# A minibinder against a response regulator, one mutation at a time

The surface our binder covers is a mostly helical patch on a response regulator from Gemmatimonas. Together with nearby loops, it offers aromatic and aliphatic side chains interspersed with charged ones. The binder has 63 residues and meets this patch mainly through two helices.

Target sequence, possibly one domain of the full protein: MPRVLIVDDEPGIRFALKRWFERQHWTVSEAGDGQTAITQLLASDDASESRVDLVICDLHLPLVSGEELLRTLMDRRPAVAARLILSTGDAVTDAAPGTALAIHPHVLQKPFELSTLKSLVATVVSA

Starting binder sequence: NSPEENKQARDLTDELIRKFAGGEDLEVVKFMVEALIDGDGGMEPETFRRLELLQRKLRKALQ

Folding the sequences together gives this model.
């Protein structure tokens, strides 16, 4: 079964997304802050059974921000960074140059349709 | 669903109804309602009906 880590500090959003992914036969892990997420992702093994196939990460997280998380992954686990979707309420057109939001290819601007999420997930995991 | 999952769904539905009544973050509320409805794999029928009613109200409010 594919494995997703949902990183968002709002428990309601995590629960709703967890139910949605489980309906589609994903194994779901959660993190409520960026520090918990980075700890889990750096400890993960790329062996097939323990591989994290997708990360959905809110840009604005307590402790370690989504931007800092992505930059750390780009350096230390680039295959995982390539399978990460940034979720944000920020307008992508307002992103400062050189920031993760400005350069990362997989961004969902809130609010987004579930069909958009599904399509982006398919793109990310097939790459 | 486990009893814990049913409680989480009820509590979240209560929260989403409160957010709708307050007019806060209605697009986010809409997303969460849709994700819960689409992800229904054993939700209590009363909770599901409350979410469906809320979804209809959200569609009207966000026209």
């Amino acid at each position: 079964m594919p494995r997703v880590l949902i990183v968002d500090d709002e428990p309601g959003i995590r629960f709703a997304l967890k139910r949605w992914f489980e309906r589609q036969h994903w194994t779901v892990s959660e993190a409520g802050d960026g520090q918990t997420a980075i700890t889990q992702l750096l400890a993960s093994d790329d062996a097939s059974e323990s591989r994290v196939d997708l990360v959905i990460c809110d840009l604005h997280l307590p402790l370690v921000s989504g931007e800092e998380l992505l930059r750390t992954l780009m350096d230390r686990r680039p295959a995982v960074a390539a399978r990460l979707i940034l979720s944000t309420g920020d307008a992508v057109t307002d992103a400062a140059p050189g920031t993760a939001l400005a350069i990362h290819p997989h961004v969902l601007q809130k609010p987004f349709e579930l069909s958009t999420l599904k399509s982006l997930v398919a793109t990310v995991v097939s790459a | 669903n486990s009893p814990e999952e049913n409680k989480q769904a009820r509590d979240l539905t209560d929260e989403l109804i409160r957010k709708f009544a307050g007019g806060e973050d209605l697009e986010v509320v809409k997303f969460m309602v849709e994700a819960l409805i689409d992800g229904d794999g054993g939700m209590e029928p009363e909770t599901f009906r409350r979410l469906e009613l809320l979804q209809r109200k959200l569609r009207k409010a966000l026209q």

All structures and binding changes here are computed, not measured. Each step mutates the template, meaning the best design so far.

## Step 1: Gly39Gln

Gly39, in the binder's second helix, only grazes the target's Arg19, Trp20 and Arg23. Should we consider Gly39Gln a downgrade?

Yes, a predicted downgrade. The variant cannot be placed reliably on the target, so its contacts are unknown. Perhaps there is little room for a side chain here.

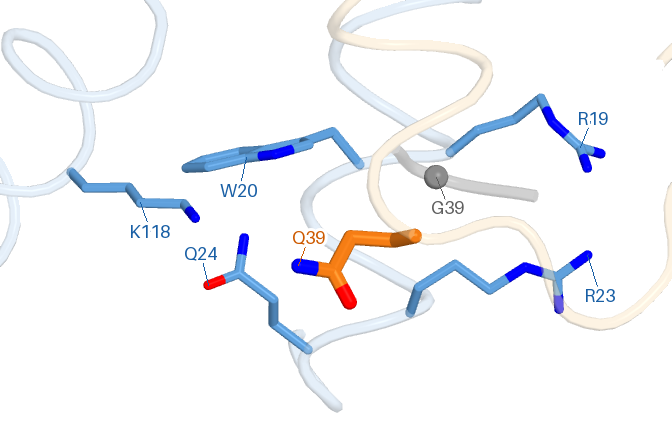
Gly39Gln near the target's Arg19, Trp20 and Arg23, with the old residue gray, the new one orange and target residues blue. Throughout, dashed lines are the polar contacts of just the one model drawn; some don't hold up in repeat predictions, and the text doesn't count them.

## Step 2: Gln8Arg

In the binder's first helix, Gln8 rests against the target's Phe15. How does Gln8Arg compare with the template?

It is predicted to bind comparably, so we keep glutamine. Arginine still meets Phe15, and the binder's Met32 adds a contact with the target's Ala16. Arginine's flexible stem can probably lie along the ring much as glutamine's does.

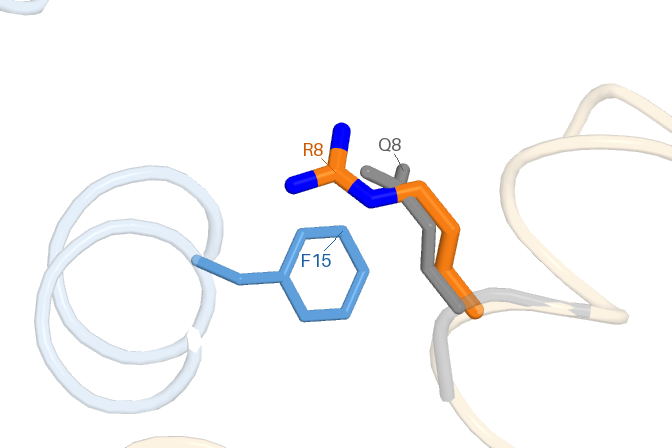
Gln8Arg beside the target's Phe15.

## Step 3: Phe31Tyr

Phe31, in the binder's second helix, nestles among the target's Leu17, Phe112 and Leu114. Is Phe31Tyr likely to reinforce the interaction?

No, it is predicted to undermine it severely, and no dependable bound arrangement emerges. Tyrosine adds only a hydroxyl, which suggests that this greasy pocket lacks either the space or a hydrogen-bond partner for it.

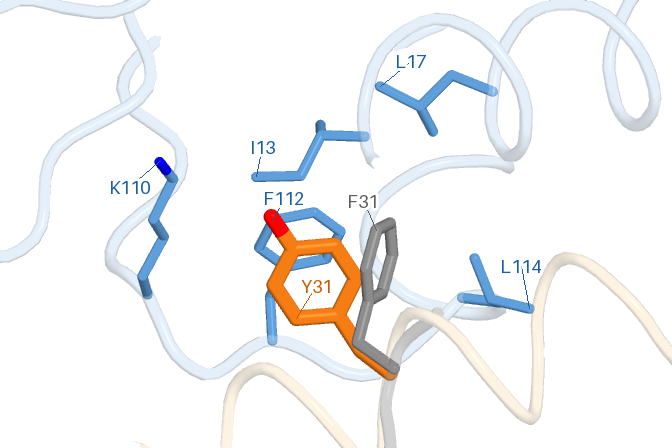
Phe31Tyr among the target's Ile13, Leu17, Phe112 and Leu114.

## Step 4: Phe31Ala

Phe31Ala cuts the binder side chain touching the target's Leu17, Phe112 and Leu114 back to a methyl group. Does that raise binding?

It doesn't; predicted binding falls sharply. The binder's placement becomes uncertain, but a reasonable inference is that a methyl leaves most of the pocket empty.

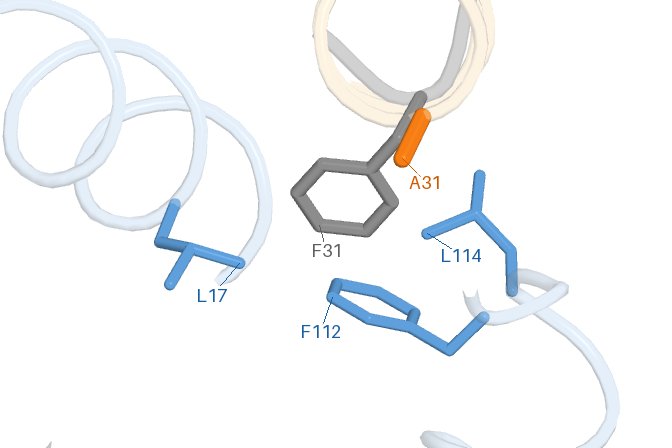
Phe31Ala with the target's Leu17, Phe112 and Leu114.

## Step 5: Phe31Asp

Phe31Asp puts a carboxylate where the binder's ring meets those same three target residues. Which way does affinity move?

Steeply downward in the prediction, with no trustworthy complex to inspect. Burying a charge means stripping away its water, and these hydrophobic neighbors probably offer nothing in return.

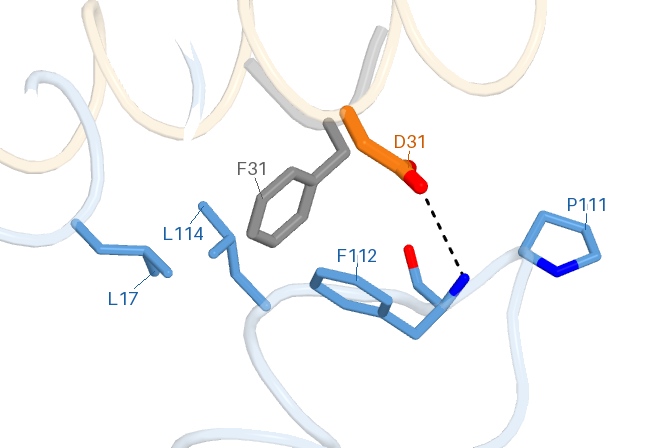
Phe31Asp near the target's Leu17, Pro111, Phe112 and Leu114.

## Step 6: Phe31Ile

Phe31Ile offers the target's Leu17, Phe112 and Leu114 a branched hydrocarbon in place of the binder's ring. What effect should we expect?

It is expected to diminish binding greatly, and the binder's position is again unresolved. Hydrophobicity alone seems insufficient: taken together, the four replacements point to a need for phenylalanine's particular reach and flat, nonpolar shape.

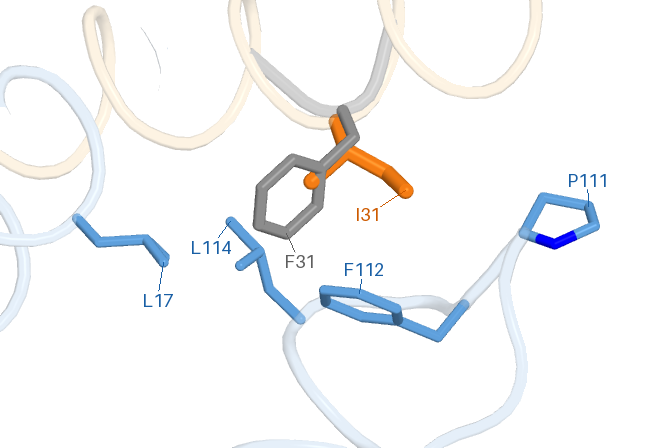
Phe31Ile beside the target's Leu17, Pro111, Phe112 and Leu114.

## Step 7: Gln8Trp

Back on the binder's first helix, Gln8 leans on the target's Phe15. Is Gln8Trp, which offers one aromatic group to another, a downgrade?

Yes, the prediction makes it one. No convincing bound structure results, so we cannot say whether the rings meet. The rigid indole may be too bulky to lie where glutamine does.

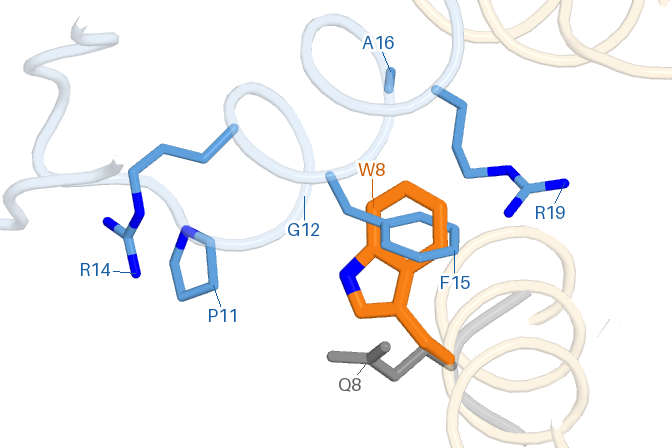
Gln8Trp laid onto the earlier design's pose, near the target's Gly12, Phe15 and Arg19.

## Step 8: Gly39Asp

The binder's Gly39 sits just within reach of the target's Arg19, Trp20 and Arg23. With an acid near those arginines, how does Gly39Asp compare with the template?

It is predicted to bind worse, and its orientation on the target is uncertain. Since glutamine also loses ground here, glycine's small size or backbone freedom may matter more than a possible charge pair.

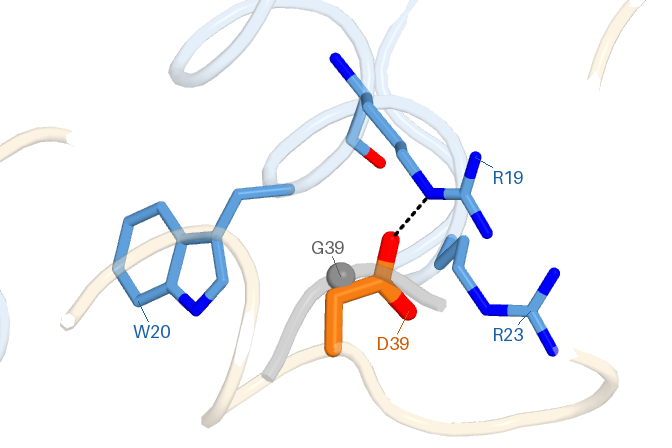
Gly39Asp with the target's Arg19, Trp20 and Arg23.

## Step 9: Gln8Ile

Gln8Ile makes the binder residue lying against the target's Phe15 compact and nonpolar. Is the interaction likely to be reinforced?

No, it is predicted to weaken. Isoleucine still touches Phe15, so the contacts do not explain the loss. Branching next to the backbone may make for a less comfortable fit.

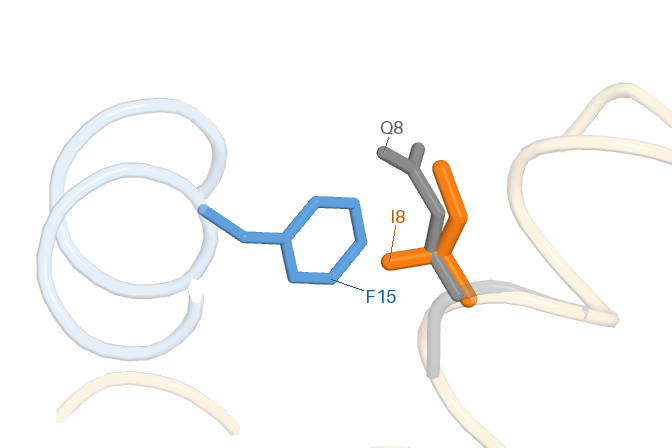
Gln8Ile next to the target's Phe15.

## Step 10: Asp38Glu

Asp38, in the binder's second helix, lies against the target's Trp20 and hydrogen-bonds to it. Does Asp38Glu, one methylene longer, raise binding?

It does in the prediction, and this variant becomes the template. Glutamate keeps both interactions with Trp20 and also reaches the target's Leu114. The extra length plausibly lets it hold the hydrogen bond while settling more closely against the surface.

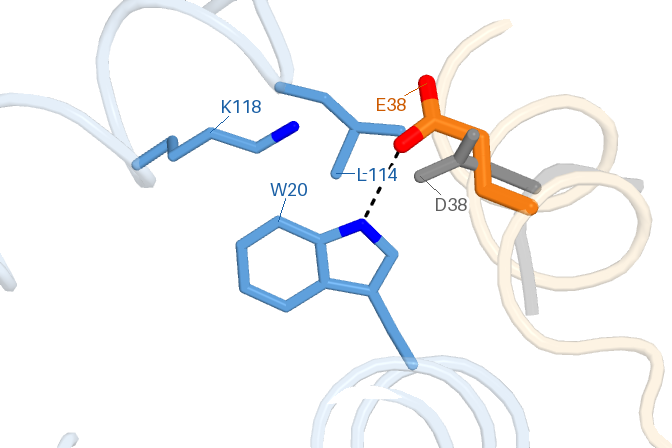
Asp38Glu with the target's Trp20, Leu114 and Lys118.

## Step 11: Glu27His

Earlier in the binder's second helix, Glu27 contacts Pro111 in a target loop. Where does affinity go with Glu27His?

Essentially nowhere, as computed, so the template stands. Histidine keeps the proline contact. Elsewhere, the binder's Phe31 picks up the target's Leu117, while the binder's Ala35 loses the target's Leu114, shifts that may offset each other.

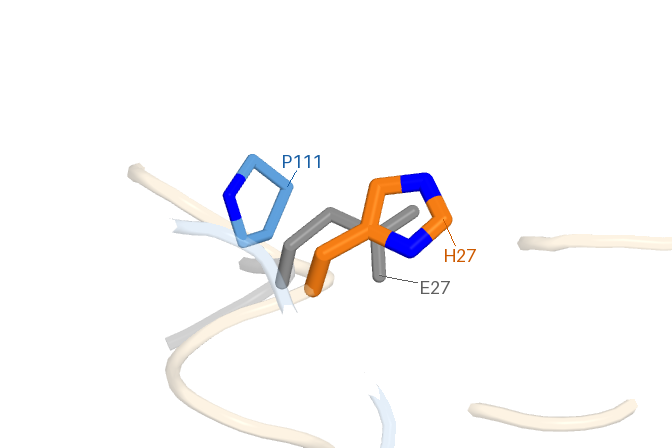
Glu27His beside the target's Pro111.

## Step 12: Gln8Asn

Gln8Asn keeps the amide but shortens the binder side chain that meets the target's Phe15. Should we call this a downgrade?

Yes, predicted binding drops, although the Phe15 contact survives and offers no explanation. Of the replacements tried, only arginine matches glutamine, suggesting that this position prefers a long, flexible stem with a polar tip.

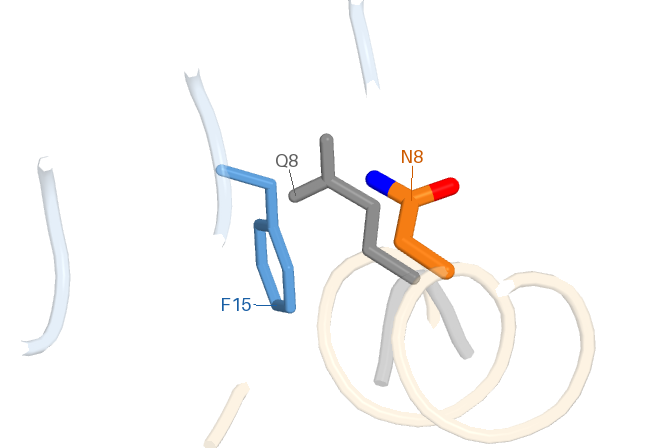
Gln8Asn alongside the target's Phe15.

## Step 13: Val28Lys

Val28, in the binder's second helix, makes no lasting contact with the target. After Val28Lys, how does the binder compare with the template?

It is predicted to bind better, and Lys28 joins Glu38 in the template. The lysine forms a salt bridge with the target's Glu10 and touches its Phe112. The binder's Phe31 also gains contacts with the target's Ile13, Leu108 and Glu113. Against that, the binder's Lys30 loses its salt bridge to the target's Glu113, and the binder's Ala35 parts from the target's Leu114.

The likely benefit is that a long, positive side chain reaches an acid that valine cannot, though the surrounding rearrangement may contribute.

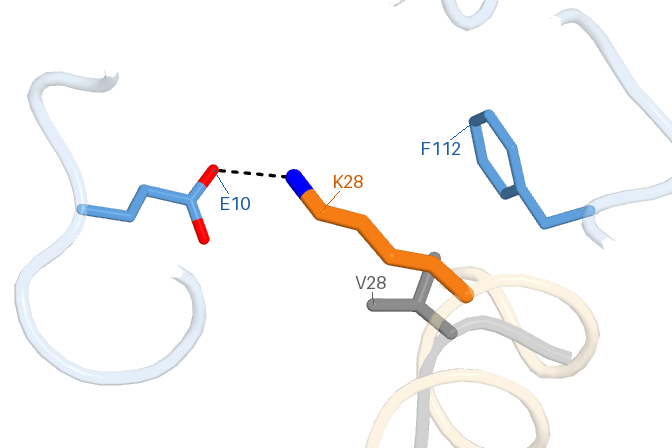
Val28Lys with the target's Glu10 and Phe112.

## Step 14: Met32Phe

Met32, in the binder's second helix, lies over the target's Gly12 and Ile13. Is Met32Phe likely to strengthen the interaction?

No, it is expected to undermine it, and methionine stays. The new ring touches the target's Ile13 and Leu17, but the binder's Phe31 loses both, and Lys28 loses its bridge to the target's Glu10. The binder's Leu12 gains the target's Ala16, while the binder's Glu15 comes close to the like-charged Glu10. The ring appears to compete with Phe31 for space that flexible methionine can share.

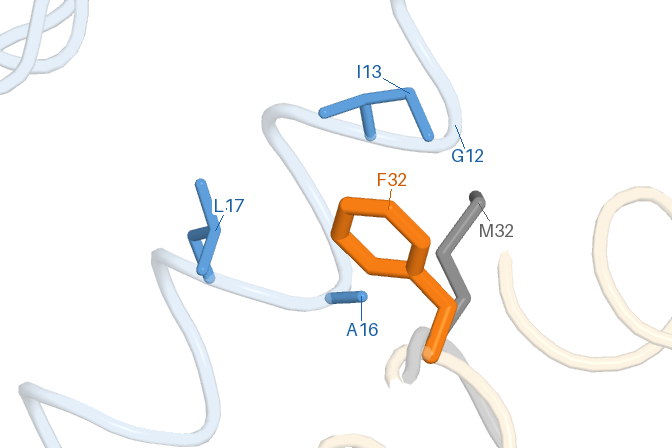
Met32Phe among the target's Gly12, Ile13, Ala16 and Leu17.

## Step 15: Glu27Trp

The binder's Glu27 still rests on the target's Pro111. Does the much larger side chain of Glu27Trp raise binding?

It does, according to the prediction, and we carry Trp27 forward. Tryptophan keeps the Pro111 contact. The binder's Lys30 regains its salt bridge to the target's Glu113, and the binder's Met32 and Ala35 meet the target's Ala16 and Leu114, respectively. Meanwhile, Lys28 lets go of the target's Phe112, and Phe31 of the target's Leu108 and Glu113.

Proline rings often stack well on aromatic faces, and a broad indole may provide coverage that the smaller histidine does not.

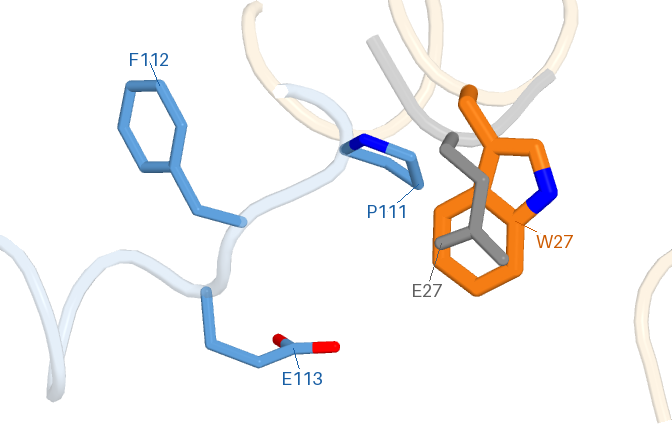
Glu27Trp near the target's Pro111, Phe112 and Glu113.

## Step 16: Gly41Asp

Gly41, in a binder loop, just brushes the target's Arg19. What is the expected effect of Gly41Asp?

It is expected to have no appreciable effect, so glycine remains. Aspartate only skims the target's Arg19 and Arg23, with no steady salt bridge. Its charge probably stays surrounded by water and contributes little.

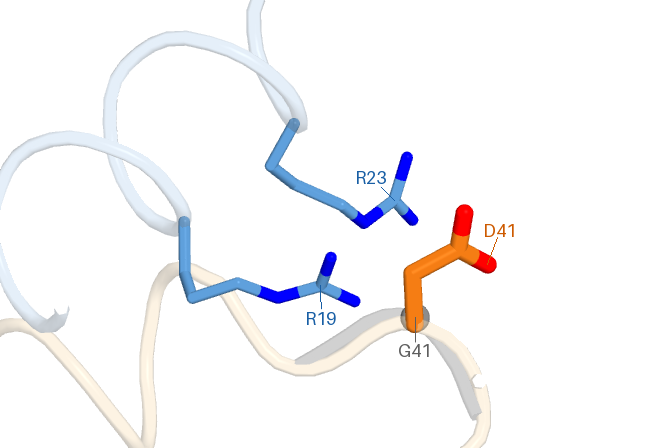
Gly41Asp with the target's Arg19 and Arg23.

## What this target wants from a binder

The best design in the series is Glu27Trp/Val28Lys/Asp38Glu. It is predicted to bind far better than the start, with a confidently modelled interface.

Final binder sequence: NSPEENKQARDLTDELIRKFAGGEDLWKVKFMVEALIEGDGGMEPETFRRLELLQRKLRKALQ

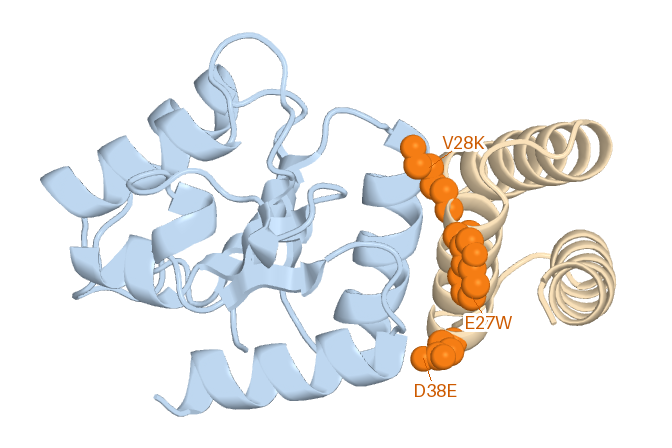
The whole final complex, with the target pale blue, the binder pale orange and the Glu27Trp/Val28Lys/Asp38Glu side chains as orange spheres.

Above all, the predictions favor phenylalanine at binder position 31, seated among the target's Ile13, Leu17, Phe112 and Leu114. Beside it, they prefer flexible methionine at position 32. The binder's Ala9, Leu12, Ala35 and Leu36 extend the modelled nonpolar contact, although no step tests them.

Around that center, they favor side chains with enough reach for a specific partner: tryptophan at 27 for the target's Pro111, lysine at 28 for its Glu10, glutamate at 38 for its Trp20, and glutamine or arginine at 8 for its Phe15.

They argue against tyrosine, alanine, aspartate or isoleucine at binder position 31, a second phenyl ring at 32, and shortened, beta-branched or bulky aromatic side chains at 8. At 39, glycine fares better than glutamine or aspartate. Finally, a nearby opposite charge is not enough by itself: aspartate at 39 or 41, close to the target's arginines, brings no predicted gain.